# Shaping a minibinder against a CoA-binding protein

The target is a CoA-binding protein: MPTIAVVGAGPDRRKFSNKCVRAYLAAGWTVFPVHPTAETVEGIAVSKTIADIPVGKLDRVSVYLPPAVGVKAVEDLTVKPVGEVWLNPGADGPEVVAKAKELGLNVVQGCSIVDIGYSPAQFPEE

The starting binder: MSEEVKKIVKLAEKAAEKGDKEELKKVFEQIPDEDIREALLSALDVGVKFIMKEIFAVLGYYNEELEEEFEEAYEEYKRR

The predicted pose of the binder on its target:
Amino acid sequence: MPTIAVVGAGPDRRKFSNKCVRAYLAAGWTVFPVHPTAETVEGIAVSKTIADIPVGKLDRVSVYLPPAVGVKAVEDLTVKPVGEVWLNPGADGPEVVAKAKELGLNVVQGCSIVDIGYSPAQFPEE
Amino acid sequence: MSEEVKKIVKLAEKAAEKGDKEELKKVFEQIPDEDIREALLSALDVGVKFIMKEIFAVLGYYNEELEEEFEEAYEEYKRR
Repeated sequence: MPTIAVVGAGPDRRKFSNKCVRAYLAAGWTVFPVHPTAETVEGIAVSKTIADIPVGKLDRVSVYLPPAVGVKAVEDLTVKPVGEVWLNPGADGPEVVAKAKELGLNVVQGCSIVDIGYSPAQFPEE
Repeated sequence: MSEEVKKIVKLAEKAAEKGDKEELKKVFEQIPDEDIREALLSALDVGVKFIMKEIFAVLGYYNEELEEEFEEAYEEYKRR
């Protein structure tokens, strides 16, 4: 079963990060929401950091962070093996992309929901 | 928004309007929350284009219950 961390995912169902959690759950992935203060997201216990995620590697990381947060946060993605790192619209500032590539991460700019065949519009905001 | 956060935002706004990166750094260094402080110092170091946008976004990210308030504060800032 493939694994994904959704970085920046909170409980607000109006946000694309929350829709991403729901999309990957629907696609049969093991989903790890990552957020500094949330306790649960869509019934999943939230990890504060990538290091706290209880698997040795991640097949995908999807990032929904303000660029100022993201430029520092991508350093945390080097603490364990990760496959693709998806920088979603709004999170893909040129400084974030540059830093992630410098660290040797496999960066993809784009919507990780659309990549697995879903649309954000399919997921209720209530 | 706490009075401390309002003061920090006002000081940062004045420094940003002057383009004074050293003053912005001094303001950010006074922020008690380590996560916010380090994010904003890092953003300043790499030279993000719209530092006030990033200030409000960082504040909202780490204070999720106040995120809408900070989004509105940024929209109000833009109108001035």

All structures and outcomes here are computed predictions, with no experimental confirmation.

## Helix 4 and the loop that follows it

When you put leucine in place of Val58 in the binder, predicted affinity falls sharply. Val58, on helix 4, rests against the target's Val69, and the leucine variant has no reliable docked position. Both side chains are hydrophobic, so the likely trouble is leucine's size or shape. The starting design remains the current lead.

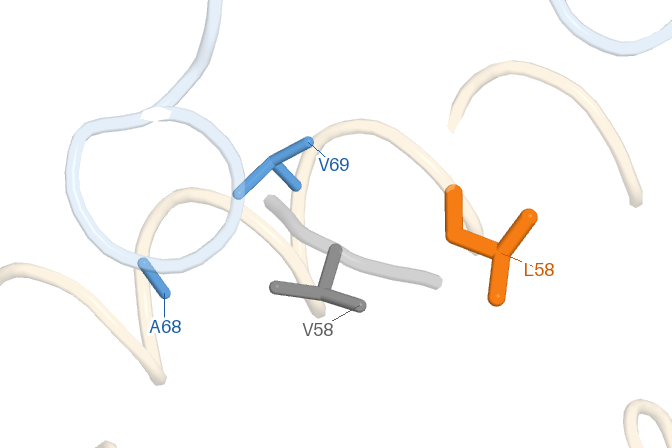
Leucine (orange) in place of Val58 (gray), overlaid on the earlier pose beside target Ala68 and Val69 (blue). These views use one predicted model apiece and draw its polar contacts as dashes; the discussion ignores those that don't recur across predictions.

Relative to the current lead, proline in place of Glu64 makes a better predicted binder. In this loop, glutamate touches target Pro11 and hydrogen-bonds to target His35. Proline instead packs against that histidine, as the binder's Tyr61 now does too. Its ring restricts the backbone and may steady the loop there. The mutation is carried forward.

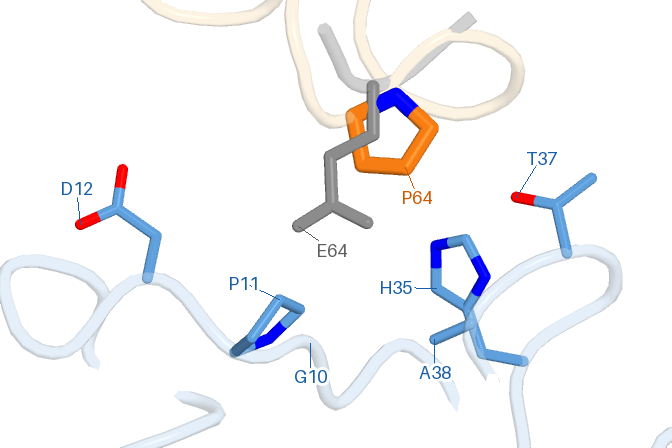
Proline in place of Glu64, near target Pro11, His35 and Thr37.

It would seem that leucine in place of Glu54 leaves predicted affinity far lower. Glu54, on helix 4, hydrogen-bonds to the backbone of target Ala68, near the start of a helix, where exposed amides typically welcome a carboxylate. Leucine cannot make that bond, which may be why no convincing complex emerges.

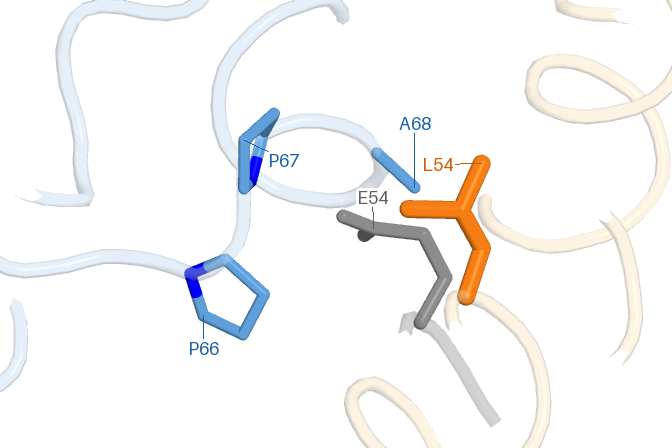
Leucine in place of Glu54, beside target Pro66, Pro67 and Ala68.

With glutamate in place of Met52 and leucine in place of Tyr62, both on helix 4, modelled affinity drops steeply. Met52 has no consistent contact with the target, while Tyr62 lies against target Pro36 and Val69. The variant's docking is uncertain. Losing the aromatic ring could be responsible, but so could a new charge disturbing the binder's fold.

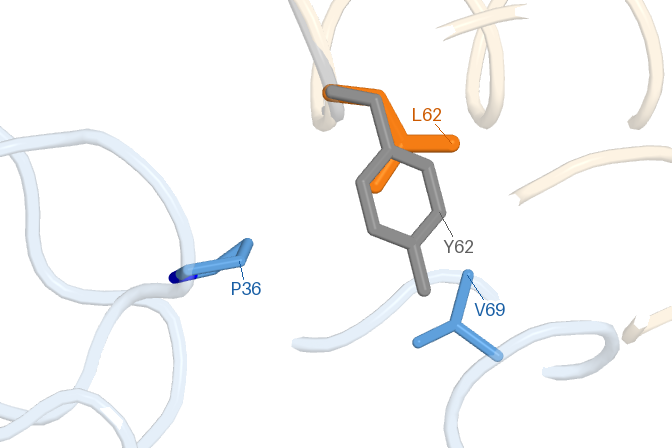
Leucine in place of Tyr62, with target Pro36 and Val69.

Compared with the current lead, glycine in place of Ala39 and glutamate in place of Pro64 make a much poorer predicted binder. Ala39, on helix 3, grazes target Ala68 and Val69, and glycine grazes only the former. Glu64 returns to target Pro11, and both it and the binder's Tyr61 lack the packing against target His35. Undoing the proline probably explains some of the loss, and glycine may also loosen its helix.

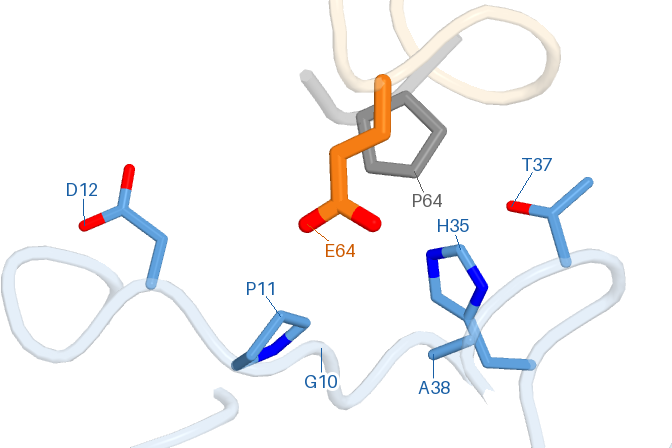
Glutamate in place of Pro64, near target Pro11, Asp12 and His35.

## The flanking loops and the central patch

Leucine in place of Val48, together with aspartate in place of Glu68, leaves computed affinity higher. Val48, in the loop before helix 4, has no stable contact in the current lead, whereas the longer leucine reaches target Pro67, Ala68 and Glu95. On helix 5, Asp68 preserves the salt bridge to target Arg14, though it sits near the like charge of target Asp12. The added packing is a plausible cause, but the effects cannot be separated. Both mutations are kept.

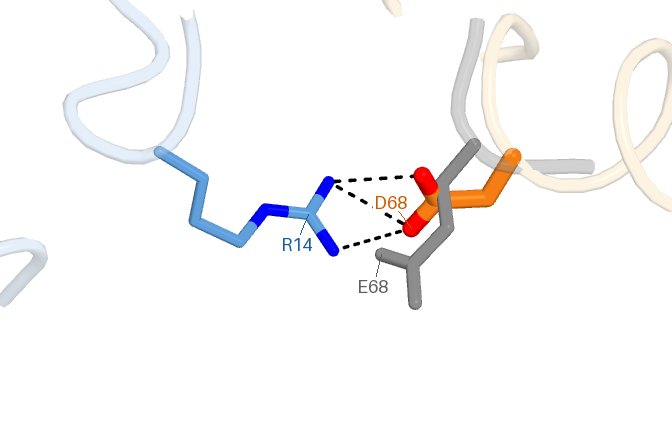
Aspartate in place of Glu68, with target Arg14.

When you put leucine in place of Pro64, expected affinity falls a long way. Proline sits against target His35, and with leucine the binder cannot be placed with confidence. Hydrophobicity alone appears insufficient here, which fits a role for proline's compact, constrained ring.

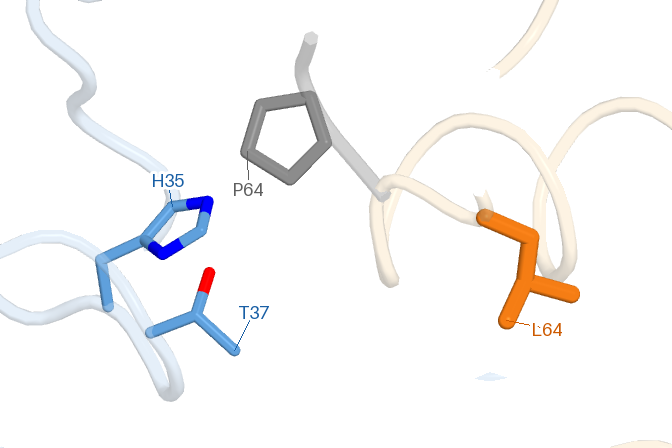
Leucine in place of Pro64, overlaid on the earlier pose near target His35 and Thr37.

Relative to the current lead, isoleucine in place of Glu54 gives a far weaker binder in the prediction. Glutamate packs against target Pro67 and Ala68 and bonds to the latter's backbone, while isoleucine merely brushes that alanine. Again, a hydrocarbon seems unable to replace this polar anchor.

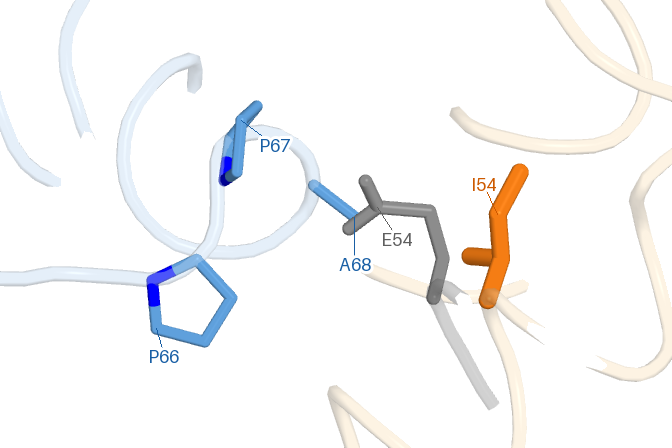
Isoleucine in place of Glu54, beside target Pro66, Pro67 and Ala68.

It appears that phenylalanine in place of Leu24 and glutamate in place of Val46 leave modelled affinity much lower. Position 24, on helix 2, has no lasting target contact before or after. Nor does Val46 on helix 3, but Glu46 comes close to the negative charge of target Glu95. Repulsion could be the cost, or the bulky ring could disturb the binder's own packing.

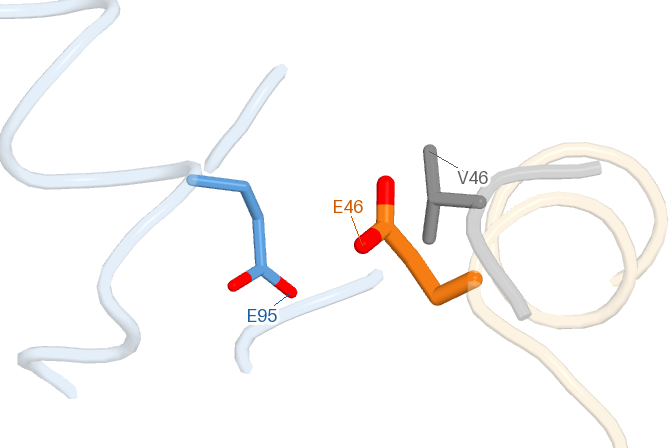
Glutamate in place of Val46 near target Glu95, with the old binder overlaid on the new pose.

With methionine in place of Val58 and proline in place of Asp68, predicted affinity plunges. In the current lead, Val58 touches target Val69 and Asp68 pairs with target Arg14; the variant has no dependable binding mode. Methionine may crowd the interface, while proline removes a charge and tends to disrupt helices. Either could suffice.

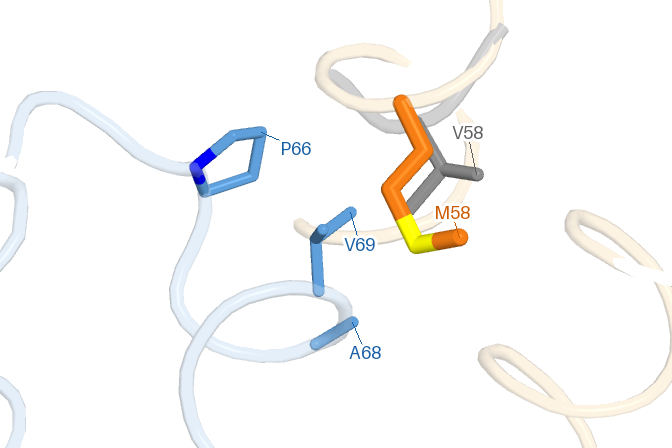
Methionine in place of Val58, overlaid on the earlier pose beside target Pro66, Ala68 and Val69.

Against the current lead, glutamate in place of Val46 and methionine in place of Leu48 make a better predicted binder. Unlike the valine, Glu46 packs against target Val71 and Glu95 and forms a salt bridge with target Lys99. Met48 keeps leucine's contacts and adds target Val71, and the binder's Ala39 settles onto target Ala68. Glu46 fared badly alongside Phe24 and Leu48, so its value may depend on surroundings that let it reach the lysine. Both mutations go forward, with neither credited alone.

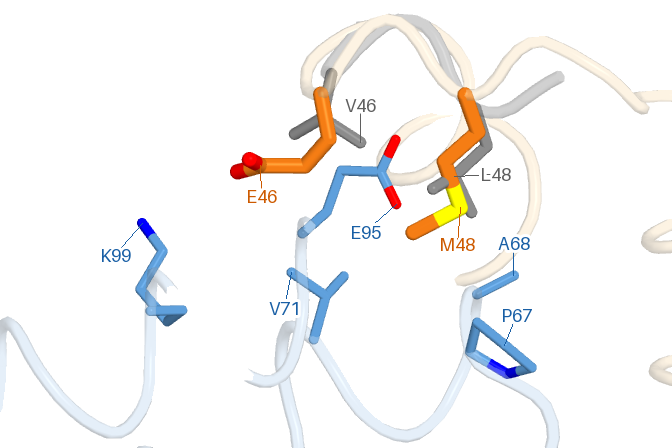
Methionine in place of Leu48 and glutamate in place of Val46, with target Pro67, Ala68, Val71, Glu95 and Lys99.

## Around the target's Ala68 and Val69

Leucine in place of Val58, with lysine in place of Asp68, leaves computed affinity far lower. Val58 now only skims target Pro66, Ala68 and Val69, and Asp68 pairs with target Arg14. The variant yields no trustworthy complex. Leucine was already damaging alone, and lysine would presumably set a positive charge against the arginine.

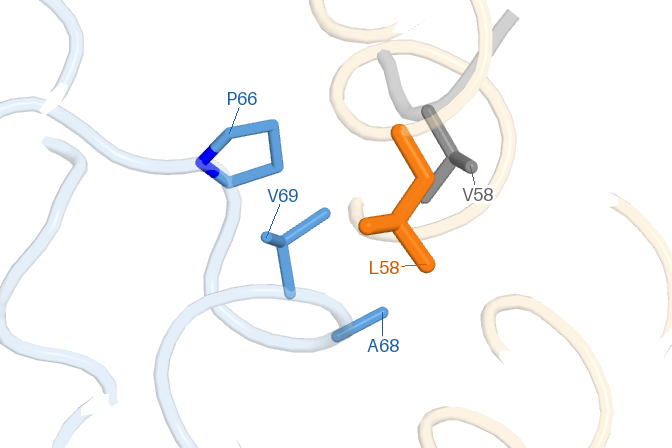
Leucine in place of Val58, overlaid on the earlier pose near target Pro66, Ala68 and Val69.

When you put valine in place of Ala39 and tryptophan in place of Val58, expected affinity falls heavily. Ala39 fits against target Ala68 and Val69, and Val58 lightly touches the same patch. With both enlarged, docking becomes unreliable, perhaps because the extra bulk holds the helices away from the target.

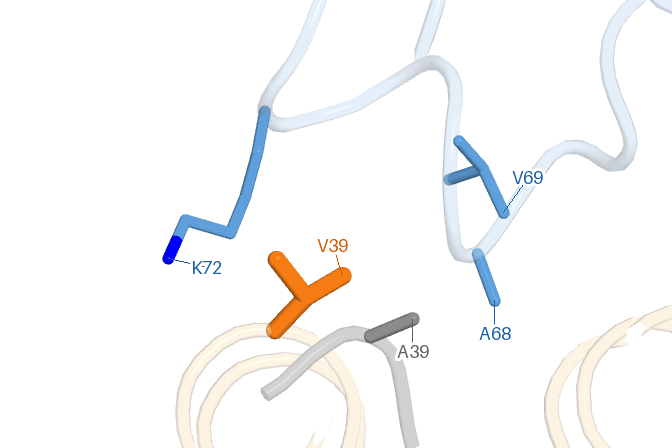
Valine in place of Ala39, overlaid on the earlier pose beside target Ala68, Val69 and Lys72.

Relative to the current lead, valine in place of Met48 makes a poorer predicted binder. Valine still touches target Val71 and Glu95 but misses target Pro67 and Ala68. The binder's Ala39, Glu46 and Tyr62 also lose their packing against target Ala68, Glu95 and Val69, respectively. This trial isolates position 48 and suggests that methionine's reach helps seat the wider interface.

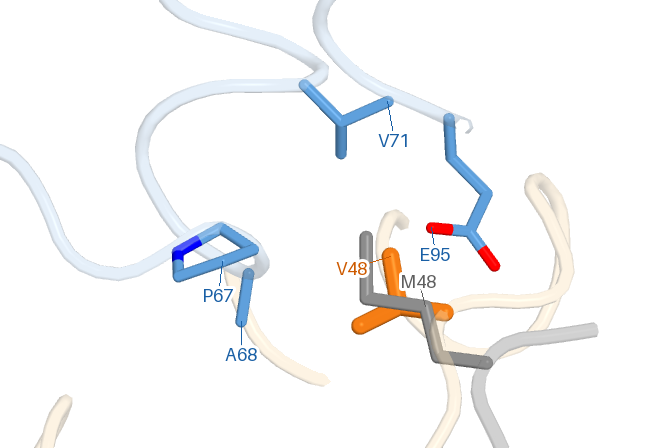
Valine in place of Met48, with target Pro67, Ala68, Val71 and Glu95.

It would seem that glycine in place of Ala39 and valine in place of Glu46 leave predicted affinity much lower. Alanine's packing against target Ala68 and Val69 dwindles to a glancing contact with the former. Val46 touches target Ala68 but gives up target Val71, Glu95 and the Lys99 salt bridge. Both losses plausibly weaken the hold of helix 3.

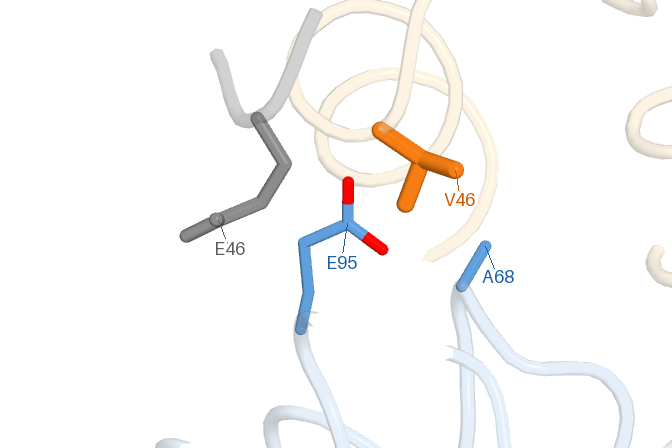
Valine in place of Glu46 near target Ala68 and Glu95, with the old binder overlaid on the new pose.

## The binder's acidic side chains

With tyrosine in place of Glu67, modelled affinity drops sharply. On helix 5, Glu67 forms a salt bridge with target Lys15 despite lying near target Asp12, whereas tyrosine finds no regular partner. The binder's Phe50 and Val58 gain packing against target Ala68 and Val69, respectively, but its Ala39 leaves that patch and its Ser42 leaves target Lys72. The charge pair seems worth more than any relief from repulsion.

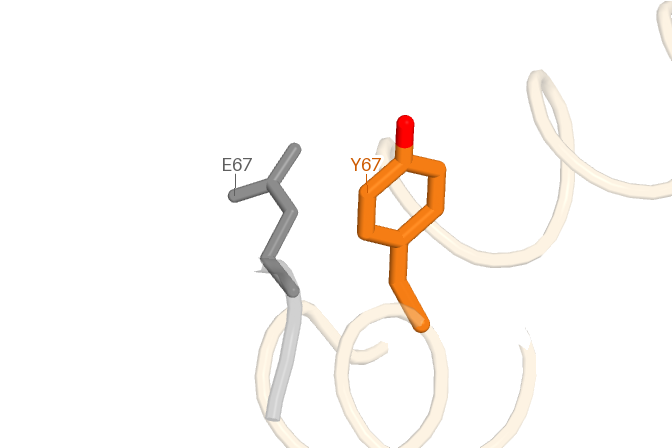
Tyrosine in place of Glu67, with the old binder overlaid on the new pose.

Compared with the current lead, phenylalanine in place of Glu46 and tryptophan in place of Tyr62 give a far poorer predicted binder. Phenylalanine cannot keep the salt bridge to target Lys99, and tryptophan may be too large for tyrosine's site on target Pro36 and Val69. Without a credible docked structure, the contacts cannot settle the cause.

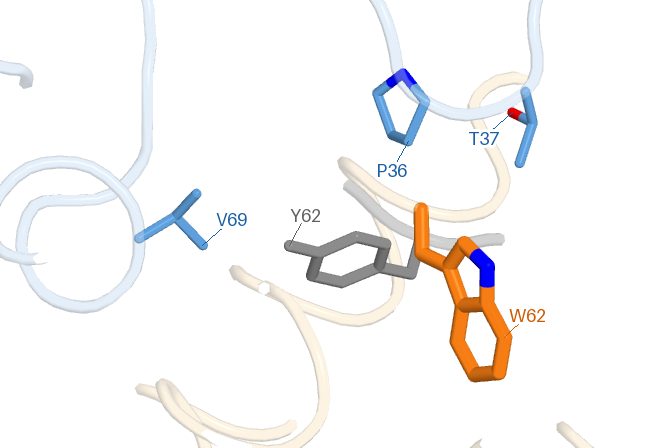
Tryptophan in place of Tyr62, with target Pro36, Thr37 and Val69.

Asparagine in place of Glu46 and glutamine in place of Glu54 leave computed affinity far lower. Asn46 hydrogen-bonds to target Glu95 but has no bridge to target Lys99. Gln54 retains the backbone bond to target Ala68 without glutamate's packing. The binder's Ala39, Ser42 and Met48 also shed contacts, although its Val58 gains packing against target Val69. Neutral hydrogen bonding apparently falls short at one or both positions.

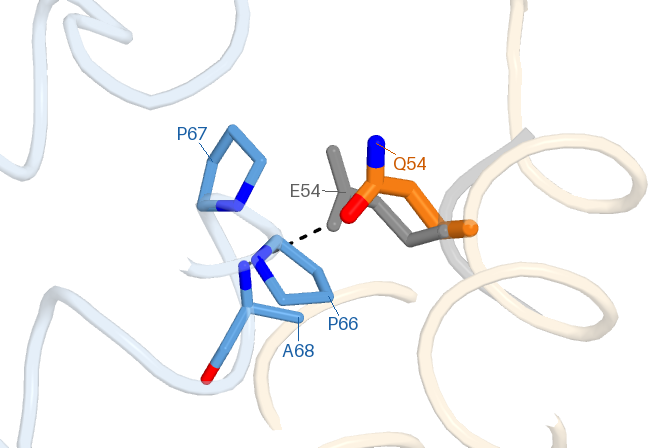
Glutamine in place of Glu54, beside target Pro66, Pro67 and Ala68.

When you put alanine in place of Ser42 and aspartate in place of Glu54, predicted affinity falls steeply. Ala42, on helix 3, loses serine's contact with target Lys72, and Asp54 loses target Pro67 and Ala68. The binder shifts: its Asp35 pairs with target Lys72 and its Ile36 and Val58 meet target Val69, while its Ala39 and Glu46 lose packing. Aspartate may be too short despite its charge, though the alanine could contribute.

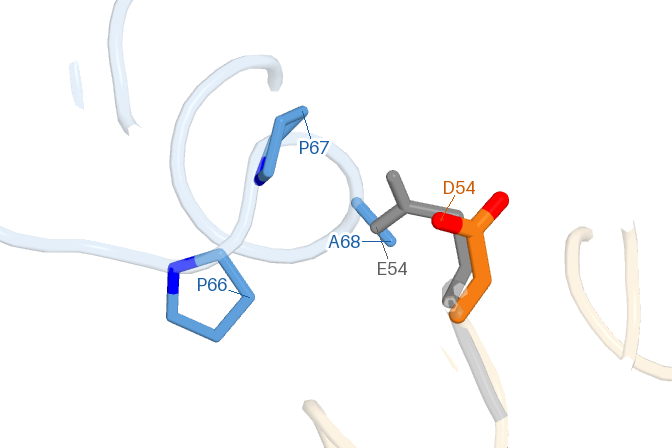
Aspartate in place of Glu54, beside target Pro66, Pro67 and Ala68.

## The interface as a whole

The best design carries Glu46, Met48, Pro64 and Asp68. It is predicted to bind far better than the starting design, with a confidently modelled interface.

Its sequence: MSEEVKKIVKLAEKAAEKGDKEELKKVFEQIPDEDIREALLSALDEGMKFIMKEIFAVLGYYNPELEDEFEEAYEEYKRR

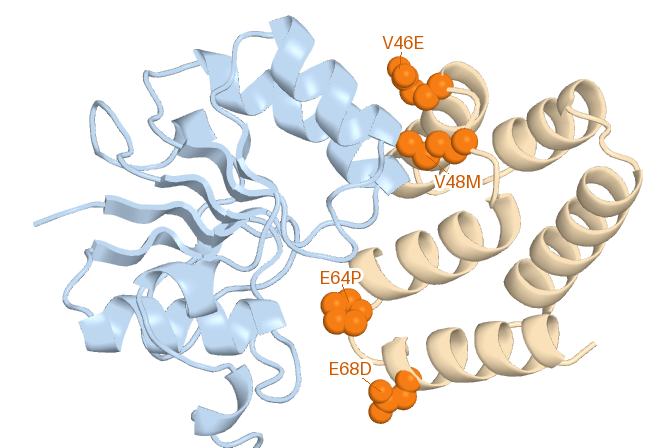
The final complex, with the target pale blue, the binder pale orange and side chains that differ from the start as orange spheres.

The predictions favor a closely fitted, largely hydrophobic centre flanked by acidic side chains. The binder's Tyr61, never varied, spreads across target Gly8, His35, Pro36, Leu65, Pro66 and Val69, supported by the binder's Ala57 and Tyr62. Binder position 48 prefers methionine's reach to valine's, position 54 favors glutamate at the backbone of target Ala68, and position 64 favors proline, possibly for loop shape.

At the edges, the favored design pairs its Glu46 with target Lys99, its Asp68 with target Arg14, and its Glu67 and Glu71 with target Lys15. Of these acids, only Glu67 was tested alone.

The predictions argue against hydrophobic replacements for the binder's Glu54, side chains larger than valine at 58, and trading the charge at 67 for an aromatic ring. More tentatively, since the evidence comes from paired mutations, they favor keeping alanine at 39, tyrosine at 62 and acids at 46 and 68.